# Fitting an antibody to a DUF503 protein

The starting design is an antibody Fv against a DUF503 domain-containing protein from Desulfonauticus. Its heavy chain, VH, lies along a target helix and the following strand, while its light chain, VL, covers another helix and nearby loops.

Target: MLIGVLKIKFKLHAVFSLKEKRKIAQSLKQKIKNKYNIAIAEVNHQDSLDFLEFGIVTISNKMNQIESILKKVQNYIEAMSSEEIIEIHTDFFGY

Starting design: VH: QVQLVQSGAEVKKPGASVKVSCKASGYNFSIHGIHWVRQAPGQRPEWMGWIGSTPDSTKYSQKFQDRVNLTRDTSASTVFMELINLRFEDTAIYYCIRHGYPNPWGQGTLVTVSS VL: EIVLTQSPLSLPVTLGQPASISCRSSQDLLLFGVFSYLNWFQQRPGQSPRRLIYKASFRDSGVPDRFSGSGSGTDFTLRISRVEAEDIGVYYCMQSKELPYTFGQGTRLEIK

Folding the sequences together gives this model.
């Protein structure tokens, strides 16, 4: 079994409350989950108004399928996101 | 400093093609996409397309999709816009843009199509 | 695609007086229930456009405080509290809610 991980960190601008941040985070998570068969969570910076970081995982028995879906997810986030992305990290490992 | 530097002005004949380069510096090019916009004399800017952080990640305006091709060379931190089958109305200044914070525009590349 | 309509298209002003430019969107520009993704750009003669305002009302870095943006949803306004000679040029609204990004027709600001 192979596991793929995609981490994406945003720099947020003009966010002045955690309530506003939660609305942004929930909207983005829902859009990604609706389009792709992946698991997604906020994995860091929960109390920050300046940063939002998602972790995304998927599993398959074929590396090329994992690479393909994570590339599509990343491209989708880049194209539809109105917030600034400042870090992207991918990793793959066996289980 | 985030900076986008474009190739120089070009004069082309109708039916030819042009390829404009846009070299990025001062940020992590591998994670940011680049938009392309043109502005004909006296007209509003017109969005042409976008290329993301990977070579396969492109979106094109319906108006240009049959004539524009966006490519990237990540090792050179450079994006290219190619426009084929040039017409007189393609005379414009072409800009590359990193939309974000900051919002840098390239200095522009004048493409003149004349016979 | 989202259409932006600016008014006026030509705006002659006297130095030191206020100026106001309107932009109307064919669709609501609110995203996440938080921000309207409407931007204002200034293009001085012979120069690349420069962003003045993002998210309807926030000044970009280095923009003088005489520029302000307001509005939400579909109707937006750029205000210059006291026009200076360096403010001559064309002003565009631009939406960044969704691709394709679209611009208004522009408003040419000229000194009387």
């Amino acid at each position: 079994m192979l596991i793929g991980v995609l981490k994406i960190k945003f720099k947020l601008h003009a966010v002045f409350s955690l309530k506003e941040k939660r609305k942004i985070a929930q909207s983005l998570k829902q859009k990604i989950k609706n389009k792709y068969n992946i698991a997604i969570a906020e994995v860091n910076h929960q109390d920050s108004l300046d940063f939002l970081e998602f972790g995304i995982v998927t599993i398959s028995n074929k590396m090329n399928q994992i690479e393909s879906i994570l590339k599509k997810v990343q491209n989708y986030i880049e194209a539809m996101s109105s917030e600034e992305i400042i870090e992207i990290h991918t990793d793959f490992f066996g289980y | 400093q985030v900076q986008l530097v474009q190739s120089g002005a070009e004069v082309k004949k109708p039916g030819a093609s042009v390829k404009v380069s846009c070299k990025a510096s001062g940020y992590n090019f591998s994670i940011h996409g680049i938009h392309w916009v043109r502005q004909a004399p006296g007209q509003r800017p017109e969005w042409m397309g976008w290329i993301g952080s990977t070579p396969d990640s492109t979106k094109y305006s319906q108006k240009f999709q049959d004539r524009v091709n966006l490519t990237r060379d990540t090792s050179a931190s450079t994006v290219f816009m190619e426009l084929i089958n040039l017409r007189f109305e393609d005379t414009a200044i072409y800009y590359c843009i990193r939309h974000g914070y900051p919002n840098p525009w390239g200095q522009g590349t004048l493409v003149t199509v004349s016979s | 695609e989202i259409v932006l309509t600016q008014s006026p298209l030509s705006l002659p002003v006297t130095l030191g007086q206020p100026a106001s430019i309107s932009c109307r969107s064919s669709q609501d520009l609110l995203l996440f229930g938080v921000f309207s993704y409407l931007n204002w750009f200034q293009q001085r003669p012979g120069q690349s456009p420069r962003r003045l305002i993002y998210k309807a009302s926030f000044r970009d870095s280095g923009v003088p405080d005489r520029f302000s943006g307001s509005g939400s949803g579909t109707d937006f306004t750029l205000r210059i509290s006291r026009v200076e000679a360096e403010d001559i040029g064309v002003y565009y609204c631009m939406q960044s809610k969704e691709l394709p990004y679209t611009f208004g027709q522009g408003t040419r600001l000229e000194i009387k």

Structures and outcomes here are computed, with effects judged by interface scores rather than experiments. Numbering runs sequentially along each chain; antibody residues carry VH or VL, and unlabelled residues are the target's. Each mutant is compared with the reference, the best design so far.

## The target's strand and the S82 loop

Problem: VH I31 rests against I86 and I88, and VH S57 against N75. VL L31 grazes K31 and S82, while VL Y37 touches S82 and hydrogen-bonds to E83. What does VH I31→V/S57→R with VL L31→P/Y37→F do?

Solution: The modelled interface deteriorates sharply. No reliable pose emerges, so contacts cannot explain it, although phenylalanine lacks the hydroxyl that bonded to E83.

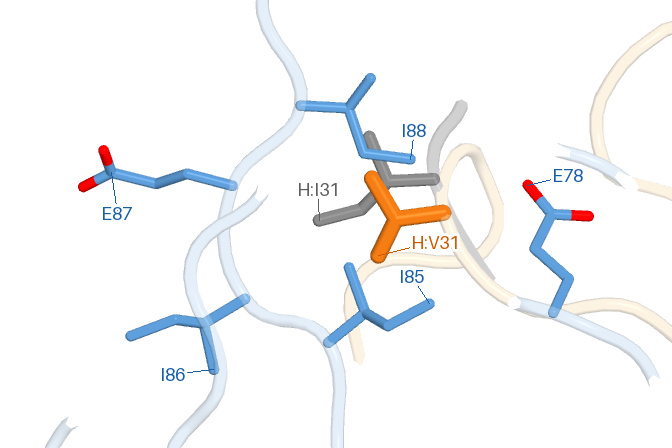
VH I31→V near I86 and I88, with the old side chain gray, the new one orange and target residues blue. These views use one predicted model apiece and draw its polar contacts as dashes; the text counts only contacts that most of the models share.

Problem: VL S96 hydrogen-bonds to S82 through its backbone. How does VL S96→N fare?

Solution: It is predicted to boost binding and becomes the reference. Asparagine keeps the backbone bond and adds another to S82, probably thanks to its longer reach. Elsewhere, VH T54 meets K71 and Q74, and VH H99 bonds to the E78 backbone.

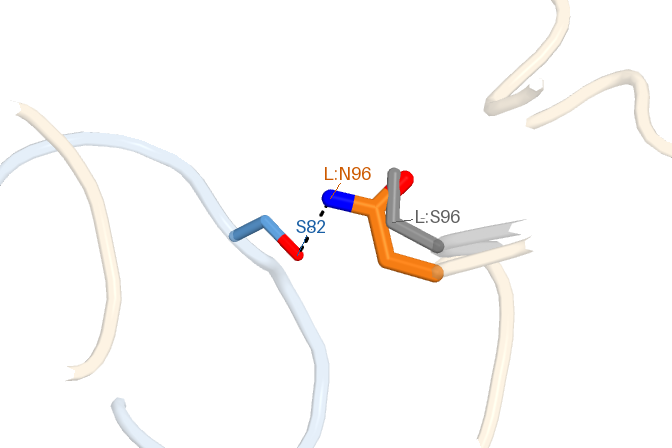
VL S96→N beside S82.

## CDR-H2 and the helix from K71 to E78

Problem: VH S53 hydrogen-bonds to Q74 and E78, and VH Y101 leans on H13 and E84. What follows from VH S53→E/Y101→K?

Solution: This mutant is far inferior by the score, and its placement is uncertain. Glutamate may crowd the helix and repel E78, but either edit could be responsible.

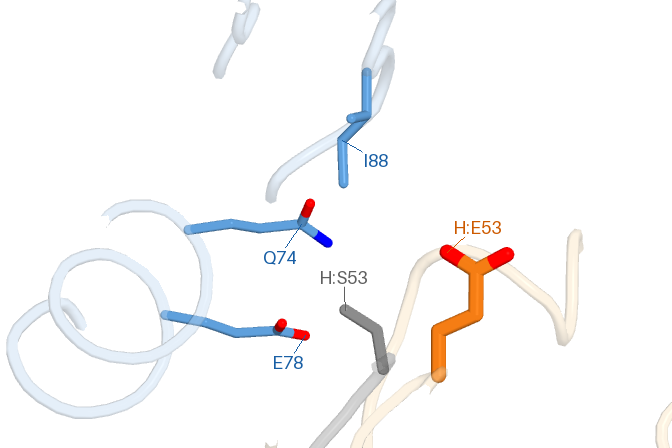
VH S53→E near Q74, E78 and I88.

Problem: VH P55 skims K71, and VH P102 skims E84. VH Y101 contacts H13 and E84; VL Y37 contacts S82 and E83. What about VH P55→W/Y101→R/P102→N with VL Y37→R?

Solution: Predicted binding is much worse, with no dependable pose to inspect. Removing two prolines might loosen the loops.

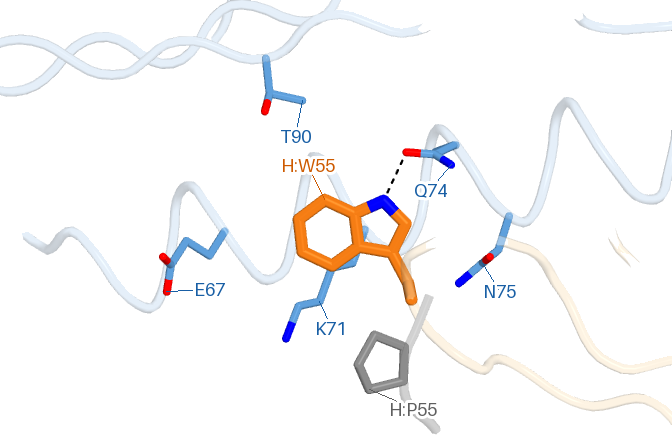
VH P55→W near K71, Q74 and N75.

Problem: VH S53 bonds to Q74 and E78. VL K55 bonds to the H13 backbone and forms a salt bridge with E83. How does VH S53→K with VL K55→Q compare?

Solution: The pair is predicted to diminish binding greatly, and no convincing complex forms. Glutamine cannot make the salt bridge, and lysine may be too long for VH 53 despite complementing E78's charge.

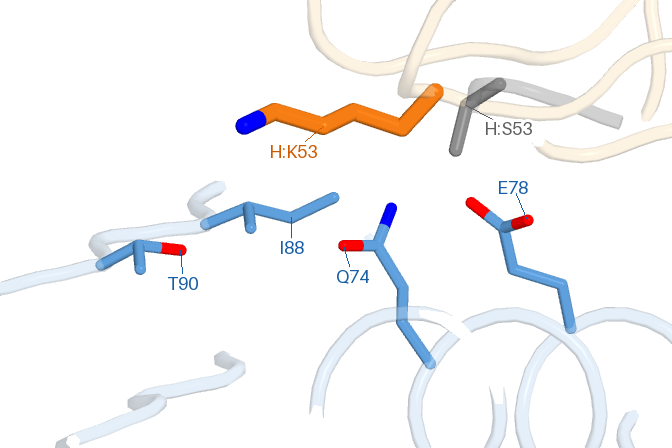
VH S53→K near Q74, E78 and I88.

Problem: VH H32 bonds to the I85 backbone, VH S53 bonds to Q74 and E78, and VH G100 brushes S82. VL V34 sits against E20, K23 and I24. What comes of VH H32→F/S53→D/G100→I with VL V34→I?

Solution: The modelled interface deteriorates badly. VH F32 touches I85 and I86 without the hydrogen bond, and VH D53 keeps the Q74 bond but puts negative charge beside E78. VH I100 finds no stable partner, while VL I34 keeps the same neighbours. Repulsion and lost bonds, including VH T54's to N75, plausibly contribute.

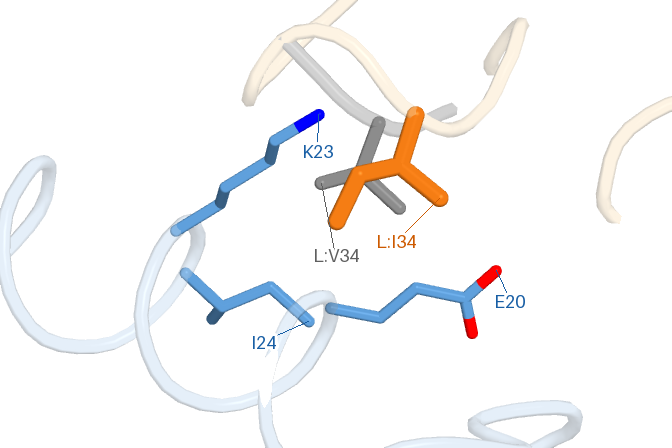
VL V34→I beside E20, K23 and I24.

Problem: VH T54 touches K71 and Q74 and bonds to N75, which VH S57 also touches. What is the effect of VH T54→N/S57→N?

Solution: The mutant is superior by the score, and both edits carry forward. VH N54 retains K71 and N75, VH N57 bonds to E78 and the N75 backbone, and VH D56 gains a bond to N75. Amides both donate and accept hydrogen bonds, which likely suits this polar helix face, though VL Y101 loses its bond to S82.

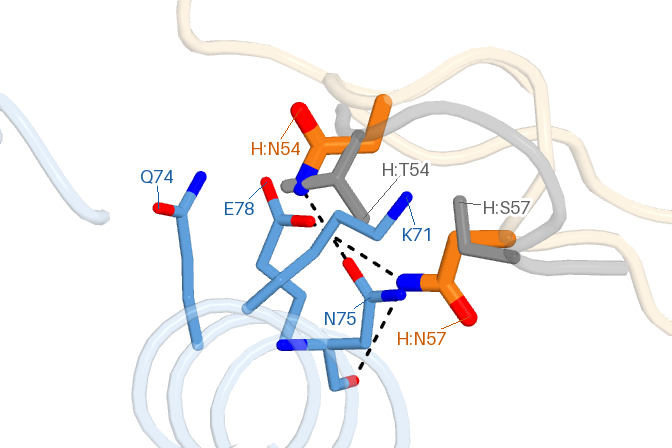
VH T54→N/S57→N beside K71, Q74, N75 and E78.

## The light-chain face and CDR-H3

Problem: VL F32 covers I24, S27 and L28, while VL Y37 lies against E83 and bonds to it. Where does VL F32→I/Y37→N lead?

Solution: It is predicted to bind worse. VL I32 reaches K23 but gives up L28, VL N37 only grazes S82, and VL F35 loses A14 and V15. The smaller side chains apparently cannot span what the rings did.

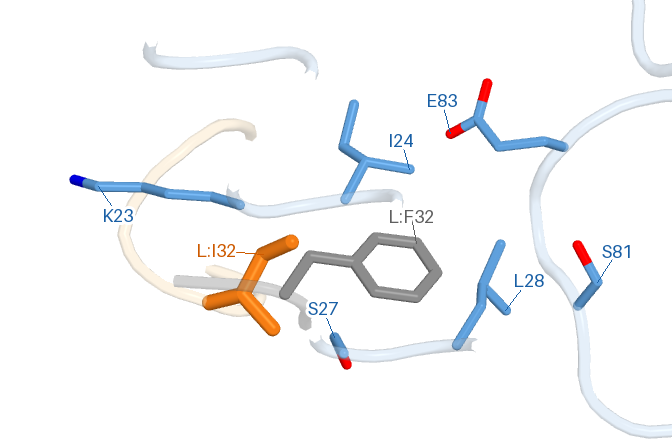
VL F32→I near K23, I24, S27 and L28.

Problem: VH S53 bonds to Q74 and E78, and VL L31 brushes K31. In this reference, VH Y101 and VH N103 have no consistent target partner. What happens with VH S53→A/Y101→H/N103→L and VL L31→G?

Solution: The modelled interface improves, making this the new reference. VH A53 keeps only the backbone bond to E78, and VH H101 meets H13; VH L103 and VL G31 make no lasting contact. VL F32 gains K31 and M80, perhaps because its trimmed neighbour leaves room, and VL F35 trades A14 for E83. No single edit can be credited.

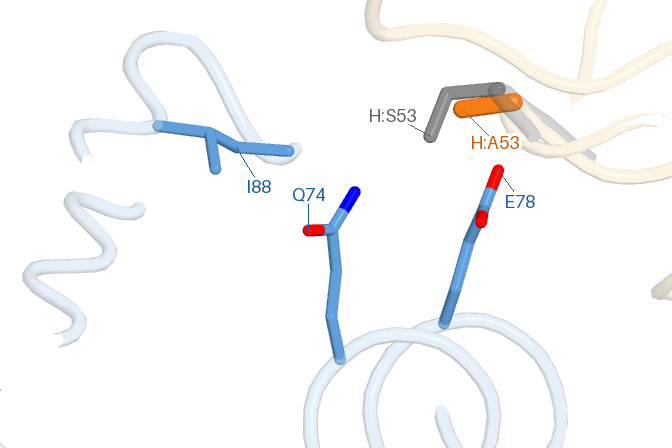
VH S53→A near Q74, E78 and I88.

Problem: VL F58 rests on A14 and F16, and VL Y101 is again bonded to S82. What does VL F58→Y/Y101→L change?

Solution: The score is essentially level, so the reference stays. VL Y58 keeps both partners, VL L101 loses the bond, and VL F32 lets go of K31 and M80. These contacts may be dispensable, or their loss may be offset.

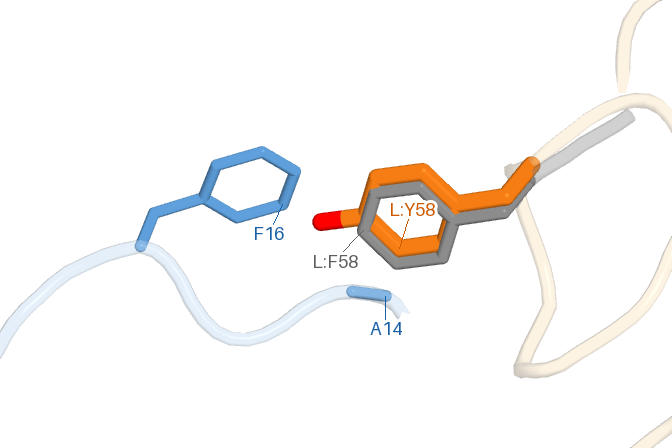
VL F58→Y beside A14 and F16.

## Across both helices

Problem: VH N54 and VH D56 both engage K71 and N75, the aspartate through a salt bridge to K71. VL V34 touches E20, K23 and I24; VL F58 touches A14 and F16. How does VH N54→Y/D56→V with VL V34→T/F58→S perform?

Solution: Predicted binding diminishes steeply, and the pose is unreliable. Valine cannot form the salt bridge, and serine offers F16 little nonpolar surface, but the cause remains open.

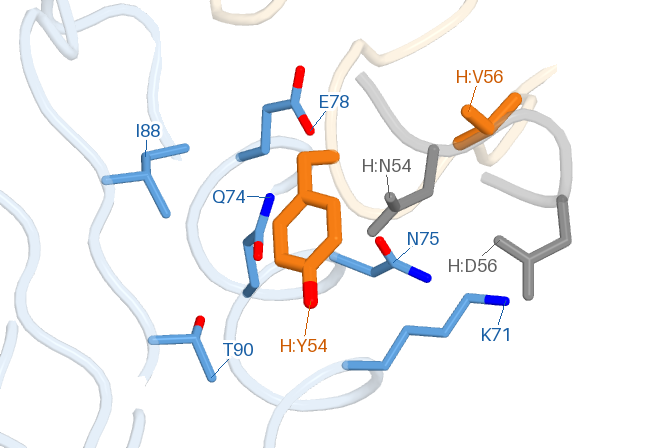
VH N54→Y/D56→V near K71, Q74 and N75, with the mutant laid onto the reference's pose.

Problem: VH A53's backbone bonds to E78, VH N54 touches K71 and bonds to N75, and VH H101 meets H13. VL V34 contacts E20, K23 and I24. What results from VH A53→I/N54→I/H101→F with VL V34→I?

Solution: By the score it is greatly inferior. VH I53 adds Q74, VH F101 adds E84, and VL I34 keeps its partners. However, VH I54 merely touches N75, VH D56 loses its salt bridge and N75 bond, and VH N57 loses its bond to the N75 backbone. Nonpolar contact seems a poor substitute for this network.

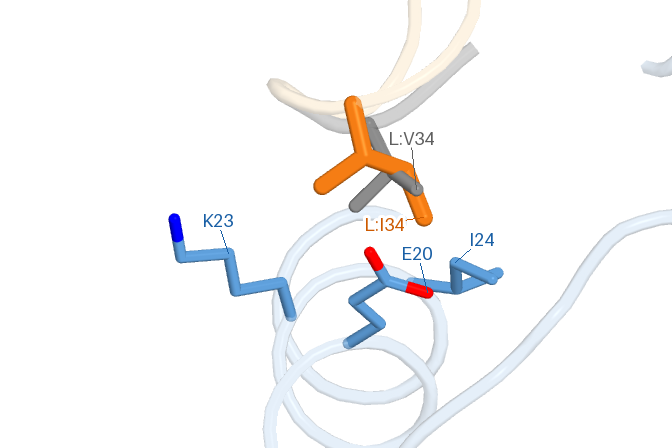
VL V34→I against E20, K23 and I24.

Problem: VH G52 skims E78, and VH G100 skims S82 and E83. VL F32 spans I24, S27, L28, K31, M80 and S81, while VL Y101 bonds to S82. What about VH G52→N/G100→N with VL F32→P/Y101→V?

Solution: This mutant is predicted to bind far worse. VH N52 bonds to N75 and E78, and VH N100 to the S81 and E83 backbone. Yet VL P32 retains only I24 and S27, VL V101 disengages, and the K71 salt bridge and the bonds from VH A53 and VH N54 vanish. The new bonds probably come at the expense of the established fit.

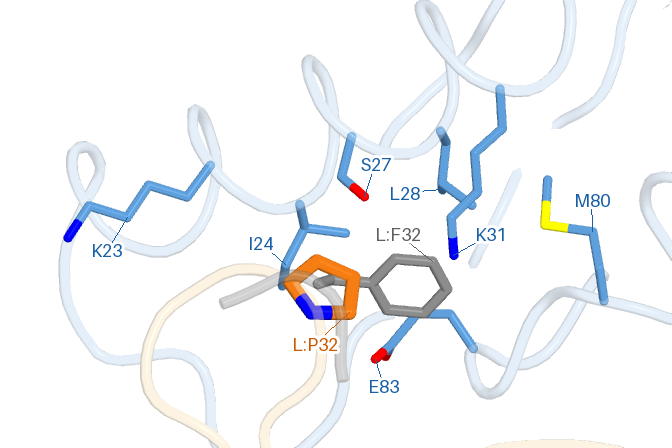
VL F32→P near I24, S27, L28, K31 and M80.

Problem: VH G33 and VH G52 both brush E78, VH D56 holds K71 and N75, and VL F32 covers the patch around I24, L28 and M80. How does VH G33→K/G52→S/D56→E with VL F32→T fare?

Solution: The modelled interface deteriorates markedly. VH K33 and VH S52 bond to E78, but VH A53 no longer does, and VH H32 loses its I85 bond. VH E56 only grazes K71, and VL T32 keeps just I24 and L28. Preserving charge is apparently insufficient when the geometry shifts.

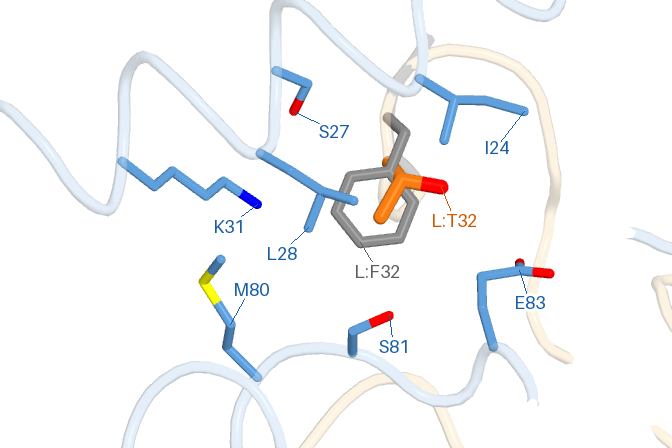
VL F32→T near I24, S27, L28, K31 and M80.

Problem: VH I31 touches I86 and I88, and VL F35 touches V15, I24 and E83. VL Y37 bonds to E83, and VL N96 to S82. What does VH I31→L with VL F35→M/Y37→H/N96→T do?

Solution: It is predicted to diminish binding heavily. VH L31 keeps both partners, but VL M35 and VL T96 make only glancing contacts, and VL H37 bonds to S82 instead of E83. The weakened light-chain contacts are the likelier cause.

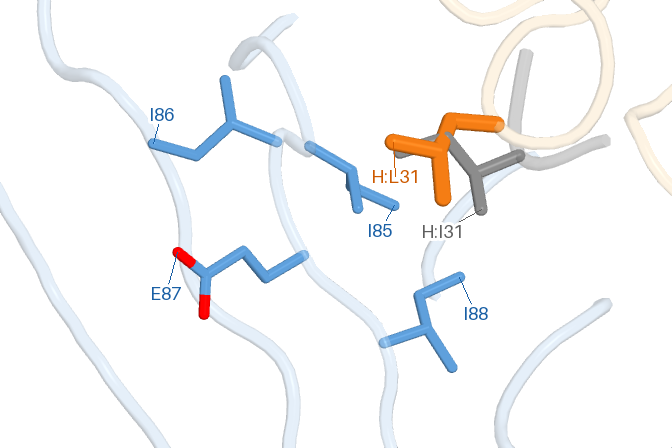
VH I31→L beside I86 and I88.

## The whole interface

The best design combines VH S53→A/T54→N/S57→N/Y101→H/N103→L with VL L31→G/S96→N. It is far superior to the start by the score, with a confidently predicted interface.

Final design: VH: QVQLVQSGAEVKKPGASVKVSCKASGYNFSIHGIHWVRQAPGQRPEWMGWIGANPDNTKYSQKFQDRVNLTRDTSASTVFMELINLRFEDTAIYYCIRHGHPLPWGQGTLVTVSS VL: EIVLTQSPLSLPVTLGQPASISCRSSQDLLGFGVFSYLNWFQQRPGQSPRRLIYKASFRDSGVPDRFSGSGSGTDFTLRISRVEAEDIGVYYCMQNKELPYTFGQGTRLEIK

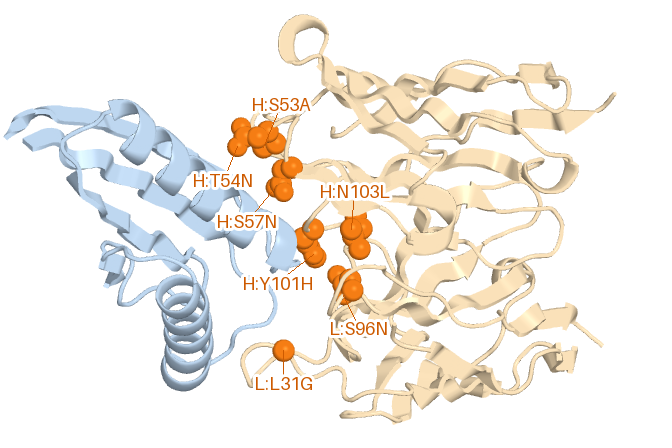
The final complex, with the target pale blue, the antibody pale orange and changed side chains as orange spheres.

The predictions favor compact polar residues facing K71 and N75: asparagines at VH 54 and 57 and aspartate at VH 56, with a small residue at VH 53 beside E78. They favor aromatic rings at VL 32 and 35 over the patch around I24, at VL 58 against F16, and nonpolar cover from VH I31 on I86 and I88. The S82–E84 loop suits polar and charged partners: VL N96, VL Y37, VL K55 and VH R98. Only VL S96→N was tested alone, so the other preferences are inferences.

The models argue against bulk or charge at VH 53, replacing the rings at VL 32, 35 and 37 with smaller side chains, and any new contact that costs the K71 salt bridge.